Student: Which surface of the target does the binder cover?

Tutor: A mostly helical face of a glutaredoxin from unclassified Kyanoviridae, where hydrophobic side chains lie among lysines and small polar residues. The binder is a nanobody.

Student: Here is the target sequence: MKVFTVYSKNGCPYCTKVVSALQLAELQYVELKLDRDFDKNQFYADFGQGSTFPQVSVDGKTIGGCMETVKYLKENKLV

And the starting nanobody: DVQLQESGGGLVQAGGSLRLSCAASGSTFSDNEVGWWRQAPGKEREFVARITPDGEIKLADSVKGRFTISIDSAENTLALQMNRLKPEDTAVYYCFALDKIMNWGQGTQVTVSS

Co-folded model of the target and the binder:
Amino acid sequence: MKVFTVYSKNGCPYCTKVVSALQLAELQYVELKLDRDFDKNQFYADFGQGSTFPQVSVDGKTIGGCMETVKYLKENKLV
Amino acid sequence: DVQLQESGGGLVQAGGSLRLSCAASGSTFSDNEVGWWRQAPGKEREFVARITPDGEIKLADSVKGRFTISIDSAENTLALQMNRLKPEDTAVYYCFALDKIMNWGQGTQVTVSS
């Protein structure tokens, strides 16, 4: 069973949109929040300087942001 | 981005019926997974119904047998027929479409009184 991890922050519309897509697909996910579960230094260390929210991974492999995640879901017939 | 506009909400007595409509640009309803979700005050949004591009329909257990989702190809609209309405159906209803991202409209209020 695949588990998605969403690196998110408050006030992030695309974070809400990607979580909604995972919910529609009935997939297991964990939503991590900036300043609750990680800080910006760790985020940039993990995803690179200039990275934006959200960042999404599945089973430890980064997919990308909201649009990349929706594309992944469609390509894998999960939606 | 896809633009969606809900309509058809209103006040209805328990046991009554209401038909919601959602208009969208272009081929939104034929190309994408589309549907309805709802949100009551102070609660998280709740899935109601969806239809996939290949016509597969899913309804939430709480509305099965009472609600019907359809696409009206003549009007190019997504519809939600709501029958035997209950007070717990009271919510703002949002049409959604999963294009490149999840899209939803501004919502339409449905209020079911006792």

How do they meet?

Tutor: Numbering runs sequentially along each chain, without an antibody scheme. The binder's Glu33, Phe47, Arg50, Phe96, Leu98 and Met102 surround the target's Leu24. Its CDR3 loop also reaches the target's Lys17, Met67 and Lys74, while framework Lys58 forms a salt bridge with the target's Glu26. All structures and effects on binding here come from computation, not experiment.

Student: Each trial makes a swap in the binder and is compared with the running best. What does leucine 98 to asparagine, in CDR3, do?

Tutor: It is predicted to be strongly deleterious. Leu98 lies against the target's Leu24, Val70 and Val79, and its backbone hydrogen-bonds to Lys74. The variant has no reliable pose, but a polar amide is probably a poor partner for that hydrophobic patch.

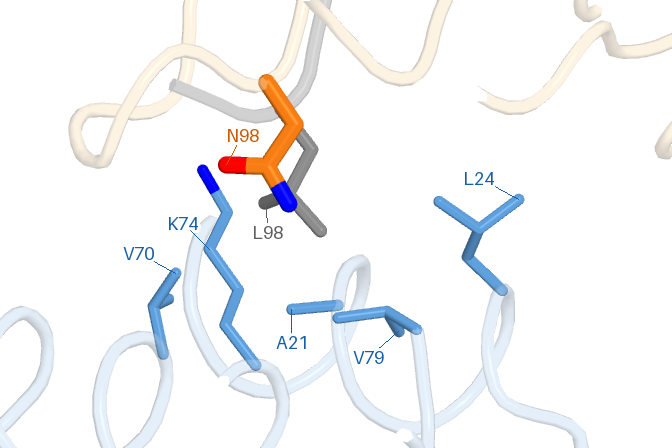
Leucine 98 to asparagine, laid onto the earlier pose near the target's Leu24, Val70 and Val79, with the old side chain gray, the new one orange and target residues blue. Here and below, any dashes link polar atoms that lie close in one sampled model; only those that persist from model to model count as bonds in the text.

Student: What about asparagine 103 to tryptophan, further along that loop?

Tutor: That ranks far worse. Asn103 only grazes the target's Lys17, and with tryptophan the complex cannot be modelled confidently. A light contact evidently does not make a position free to change.

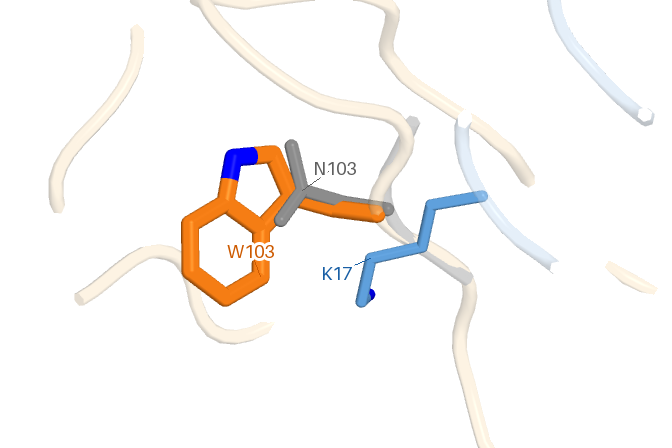
Asparagine 103 to tryptophan, beside the target's Lys17.

Student: And asparagine 103 to arginine?

Tutor: This too is expected to hurt badly, with no dependable pose. Arginine would bring positive charge near the target's Lys17, but that cannot explain tryptophan. Both are larger than asparagine, so crowding or an altered loop shape is a possible common cause.

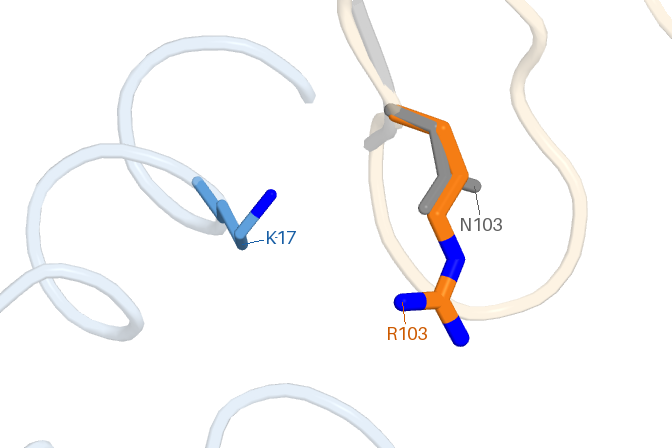
Asparagine 103 to arginine, laid onto the earlier pose by the target's Lys17.

Student: How does lysine 100 to serine, also in CDR3, fare?

Tutor: It ranks better and becomes the running best. Lys100 rests on the target's Met67, whereas serine only brushes Met67, Val70 and Lys74. Elsewhere, the binder's Trp104 gains contact with the target's Ser20, and the binder's Arg45 loses its hydrogen bond to that residue. Removing a long, positive side chain near the target's Lys74 may let the loop settle more comfortably.

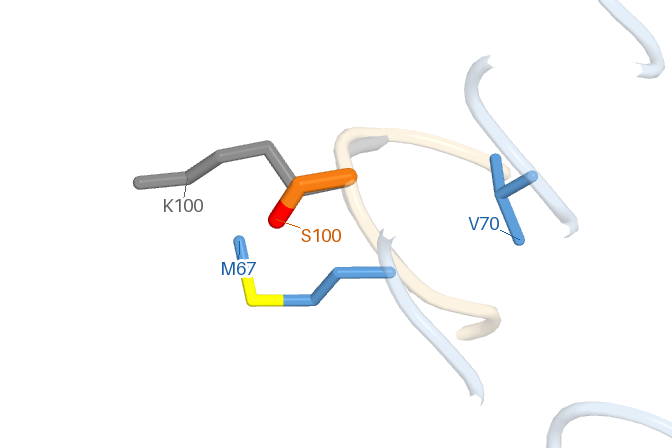
Lysine 100 to serine, with the target's Met67 and Val70.

Student: With Ser100 carried forward, what comes of phenylalanine 96 to methionine, in CDR3?

Tutor: The swap is predicted to be highly deleterious. Methionine still meets the target's Leu24, as the ring does. The binder's Trp104 loses the target's Thr16, while binder Lys58 and Met102 gain packing with the target's Glu26 and Ala21. These shifts hardly explain so large a drop; perhaps a flexible chain supports the interface less well than a rigid ring.

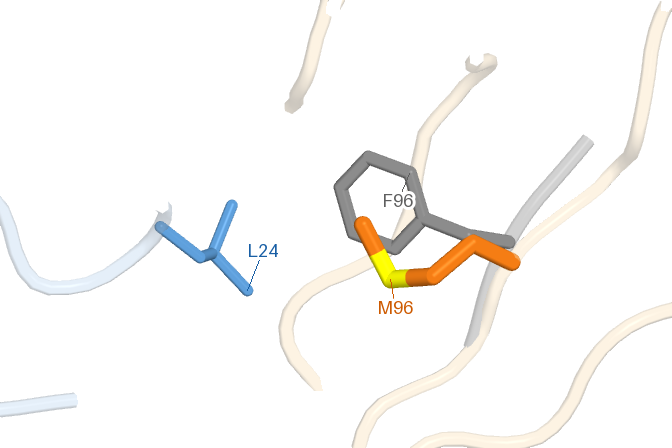
Phenylalanine 96 to methionine, next to the target's Leu24.

Student: And phenylalanine 96 to leucine?

Tutor: Leucine also ranks much worse, and leaves no trustworthy pose. Hydrophobicity alone seems insufficient against the target's Leu24, so the ring's flat shape may matter.

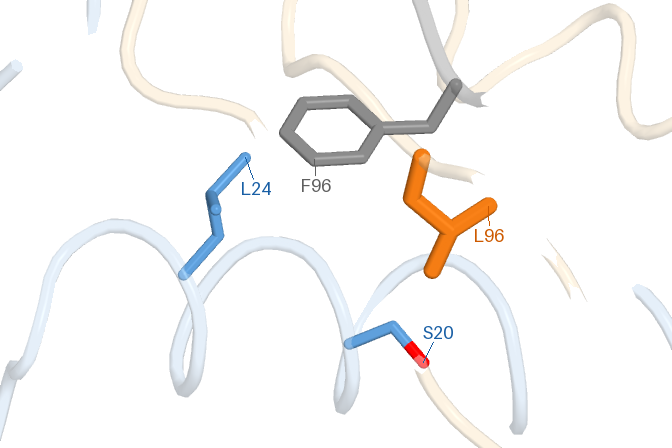
Phenylalanine 96 to leucine, near the target's Ser20 and Leu24.

Student: What happens with methionine 102 to glutamate, in CDR3?

Tutor: It is expected to hurt severely. Met102 lies along the target's Lys17, Ser20 and Leu24, with a backbone hydrogen bond to Lys17. Glutamate might look like a partner for that lysine, but the binder is no longer placed with confidence. Burying a charge beside Leu24 is probably costly.

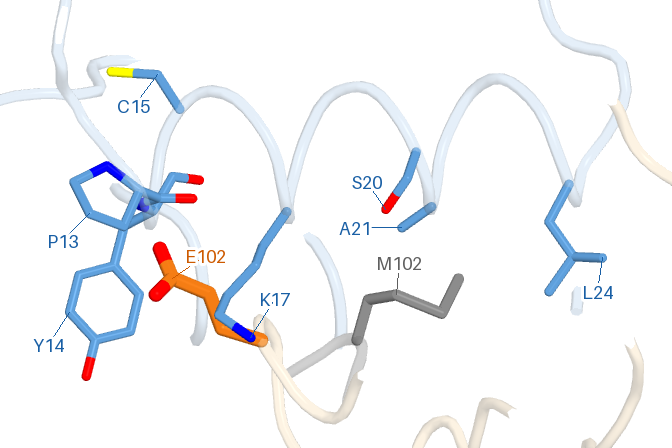
Methionine 102 to glutamate, laid onto the earlier pose near the target's Lys17, Ser20, Ala21 and Leu24.

Student: Over in CDR1, what about glutamate 33 to isoleucine?

Tutor: That is predicted to be neutral, so Glu33 stays. Glutamate touches the target's Leu24, and isoleucine touches Val79 instead. The binder's Arg45 regains its hydrogen bond to the target's Ser20 and binder Met102 meets the target's Ala21, but binder Trp104 loses Ser20. The gains and losses appear to cancel.

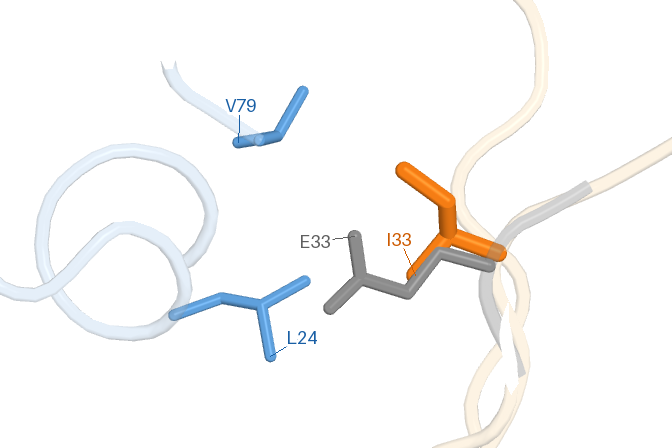
Glutamate 33 to isoleucine, with the target's Leu24 and Val79.

Student: How does methionine 102 to tyrosine compare?

Tutor: It ranks far worse, and its position on the target is uncertain. A broad, stiff ring may not fit where methionine's slender chain follows the target's helix from Lys17 to Leu24.

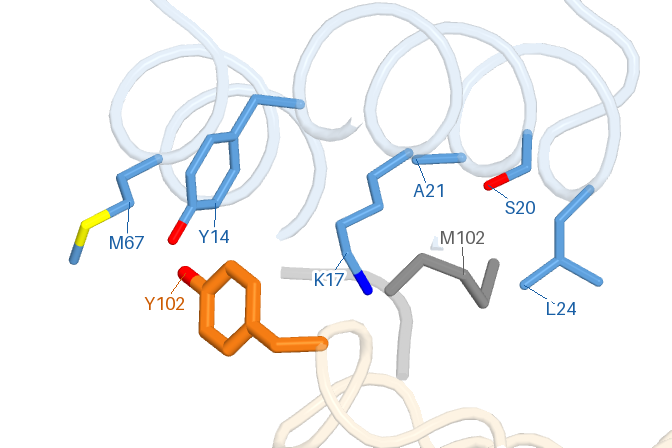
Methionine 102 to tyrosine, laid onto the earlier pose among the target's Tyr14, Lys17, Ser20 and Leu24.

Student: What of serine 100 to isoleucine?

Tutor: A strongly deleterious effect is predicted. Isoleucine makes fuller contact with the target's Met67 than serine does, and binder Met102 picks up the target's Ala21. However, the binder's Phe47 and Trp104 lose the target's Leu24 and Ser20, respectively. The added bulk may shift the binder at the framework's expense.

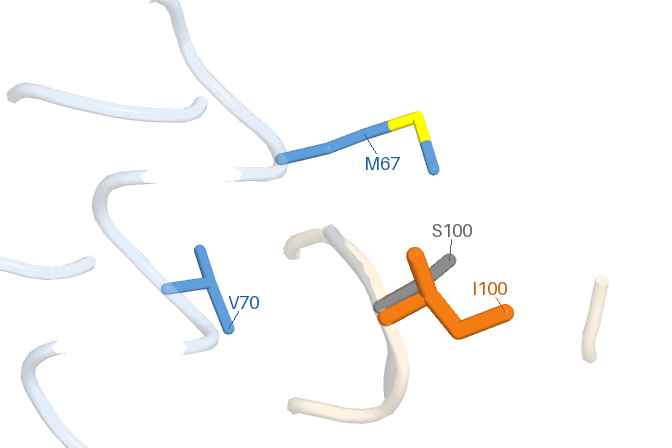
Serine 100 to isoleucine, beside the target's Met67 and Val70.

Student: And serine 100 to leucine?

Tutor: Leucine is expected to hurt greatly as well, with no credible pose to inspect. Although the target's Met67 and Val70 are hydrophobic, the spot that serine occupies does not seem to welcome a larger greasy group.

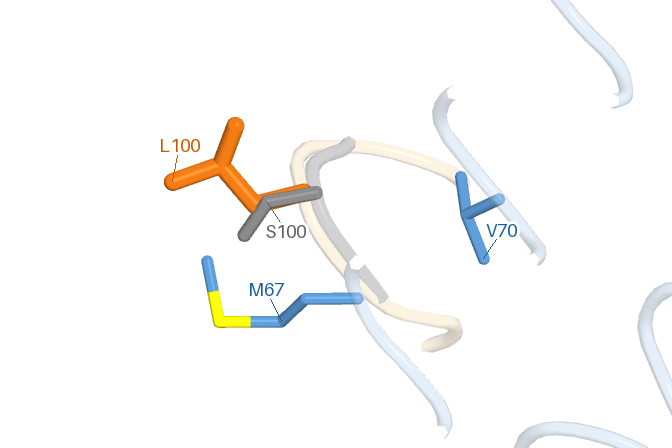
Serine 100 to leucine, near the target's Met67 and Val70.

Student: Then serine 100 to arginine?

Tutor: It ranks worse, though less drastically. Arginine leans on the target's Met67, and the binder's Phe47 and Trp104 lose the same contacts as with isoleucine. Its flexibility may make the bulk easier to accommodate, but reaching Met67 again brings no net benefit.

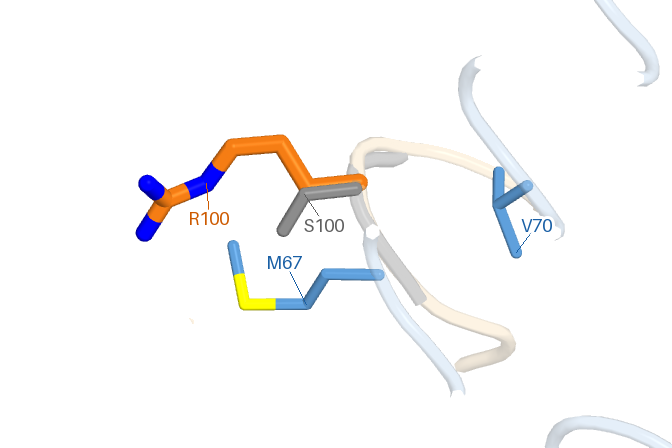
Serine 100 to arginine, with the target's Met67 and Val70.

Student: What does glutamate 33 to tyrosine do?

Tutor: It is predicted to be very deleterious. Glutamate's contact with the target's Leu24 gives way to a complex too uncertain to interpret. An aromatic ring seems reasonable beside leucine, and the contacts do not explain the result.

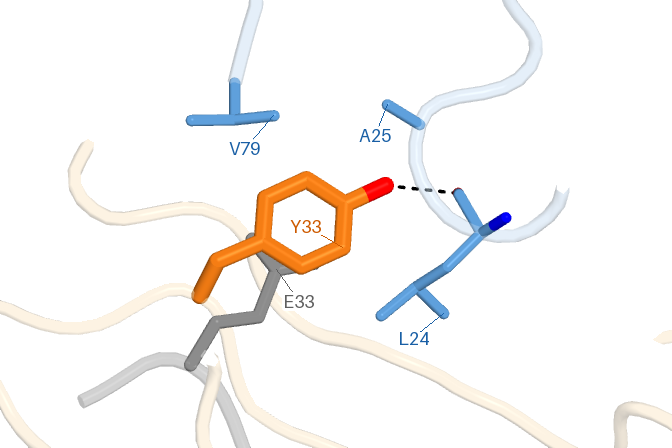
Glutamate 33 to tyrosine, near the target's Leu24, Ala25 and Val79.

Student: And methionine 102 to proline?

Tutor: Proline ranks much worse and yields no reliable pose. It lacks a backbone NH and constrains the loop, which could disturb the hydrogen bond to the target's Lys17. Like glutamate and tyrosine, it also gives up methionine's flexible, nonpolar reach.

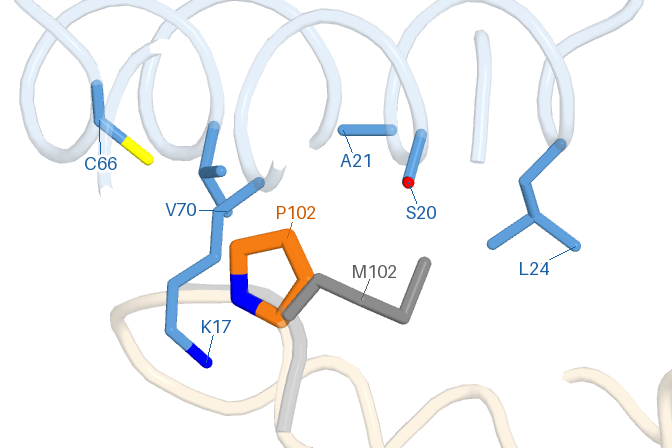
Methionine 102 to proline, by the target's Lys17, Ser20, Ala21 and Leu24.

Student: What about phenylalanine 96 to tyrosine?

Tutor: That is expected to hurt badly. The ring that meets the target's Leu24 is kept, yet the pose becomes doubtful. The extra hydroxyl may lack room or a polar partner. Together with methionine and leucine, this suggests a need for both phenylalanine's shape and its nonpolar character.

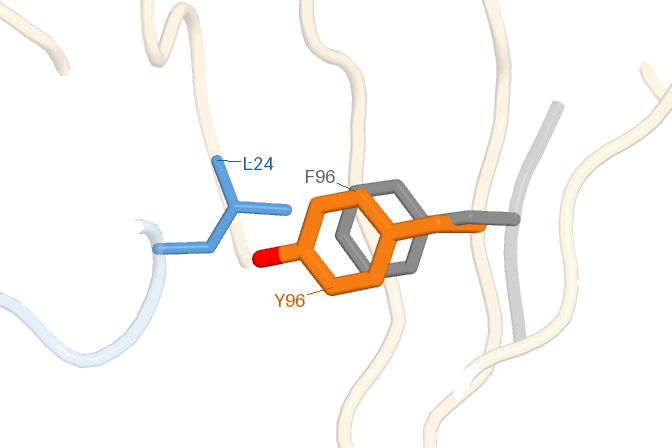
Phenylalanine 96 to tyrosine, beside the target's Leu24.

Student: How does serine 100 to glycine fare?

Tutor: It ranks far worse, without a dependable pose, so smallness alone is not enough. Serine scarcely touches the target, and its value may lie in shaping a loop that glycine would loosen.

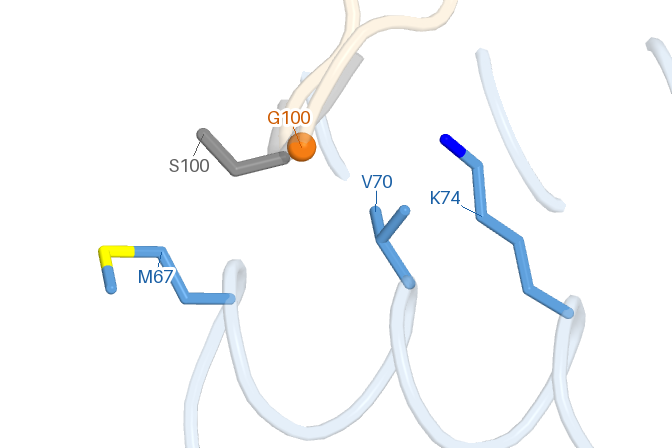
Serine 100 to glycine, with the target's Met67, Val70 and Lys74.

Student: And glutamate 33 to tryptophan?

Tutor: This is expected to help, and it joins Ser100 in the running best. Tryptophan keeps the contact with the target's Leu24 and adds Val79. Its broad indole can apparently span both hydrophobic residues, whereas glutamate and isoleucine each reach only one. Given tyrosine's result, the benefit seems to depend on this particular fit and not on aromaticity in general.

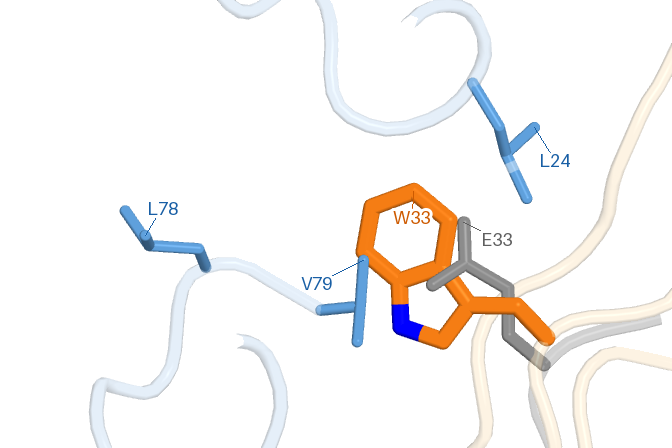
Glutamate 33 to tryptophan, near the target's Leu24, Leu78 and Val79.

Student: With Trp33 in place, what does serine 100 to tyrosine do?

Tutor: It is predicted to be strongly deleterious. Despite its size, tyrosine only skims the target's Met67, Val70 and Lys74, as serine does. The binder's Leu98 gains the target's Ala21, but binder Phe47 loses the target's Leu24. That loss, also seen with isoleucine and arginine, suggests bulk here can unsettle distant packing.

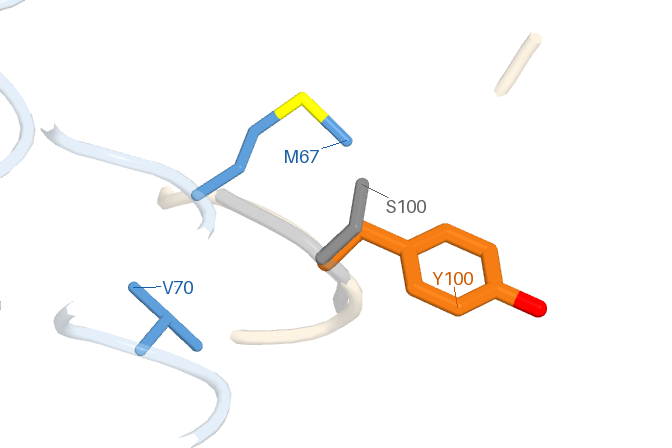
Serine 100 to tyrosine, beside the target's Met67 and Val70.

Student: And serine 100 to glycine, now alongside Trp33?

Tutor: Again it ranks far worse, and serine's light contacts give way to an uncertain pose. The added packing in CDR1 apparently cannot make up for whatever glycine costs CDR3.

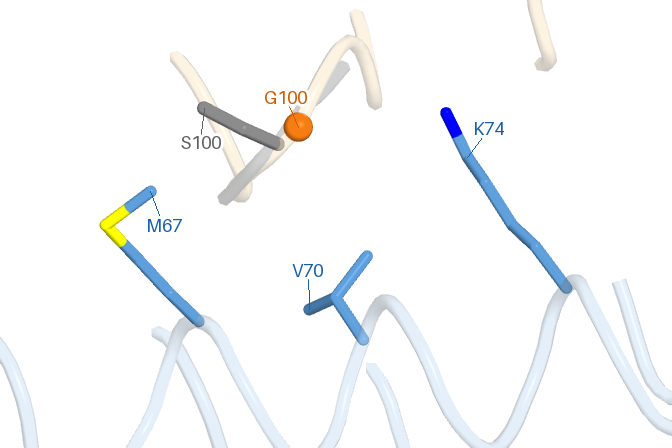
Serine 100 to glycine, laid onto the earlier pose near the target's Met67, Val70 and Lys74.

Student: Which design is best overall?

Tutor: The one combining lysine 100 to serine with glutamate 33 to tryptophan. It ranks far better than the start, and its interface is modelled with confidence.

Its sequence is: DVQLQESGGGLVQAGGSLRLSCAASGSTFSDNWVGWWRQAPGKEREFVARITPDGEIKLADSVKGRFTISIDSAENTLALQMNRLKPEDTAVYYCFALDSIMNWGQGTQVTVSS

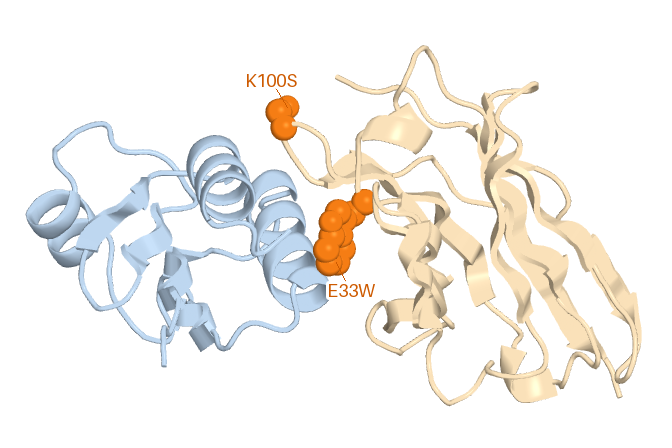
The whole final complex, with the target pale blue, the binder pale orange and the side chains that differ from the start as orange spheres.

Student: So what does this target want from a binder?

Tutor: The predictions favor a closely fitted, largely nonpolar cover over the target's Leu24 and its neighbors. On the binder, that means tryptophan at 33 spanning Leu24 and Val79, phenylalanine at 96 against Leu24, leucine at 98 reaching Val70 and Val79, and flexible methionine at 102 along the helix bearing Lys17. At the edge, they favor small, polar serine at 100 and keeping asparagine at 103.

The modelled interface also includes the binder's Trp37, Phe47, Arg50, Ile101 and Trp104, the salt bridge from binder Lys58 to target Glu26, and hydrogen bonds from the CDR3 backbone to the target's Lys17 and Lys74. The trials do not test these individually.

The predictions argue against polar or charged replacements at 98 and 102, rings at 102, tyrosine at 33, bulk or glycine at 100, and large residues at 103. Even conservative swaps at 96 are expected to hurt, so shape appears to matter as much as hydrophobicity.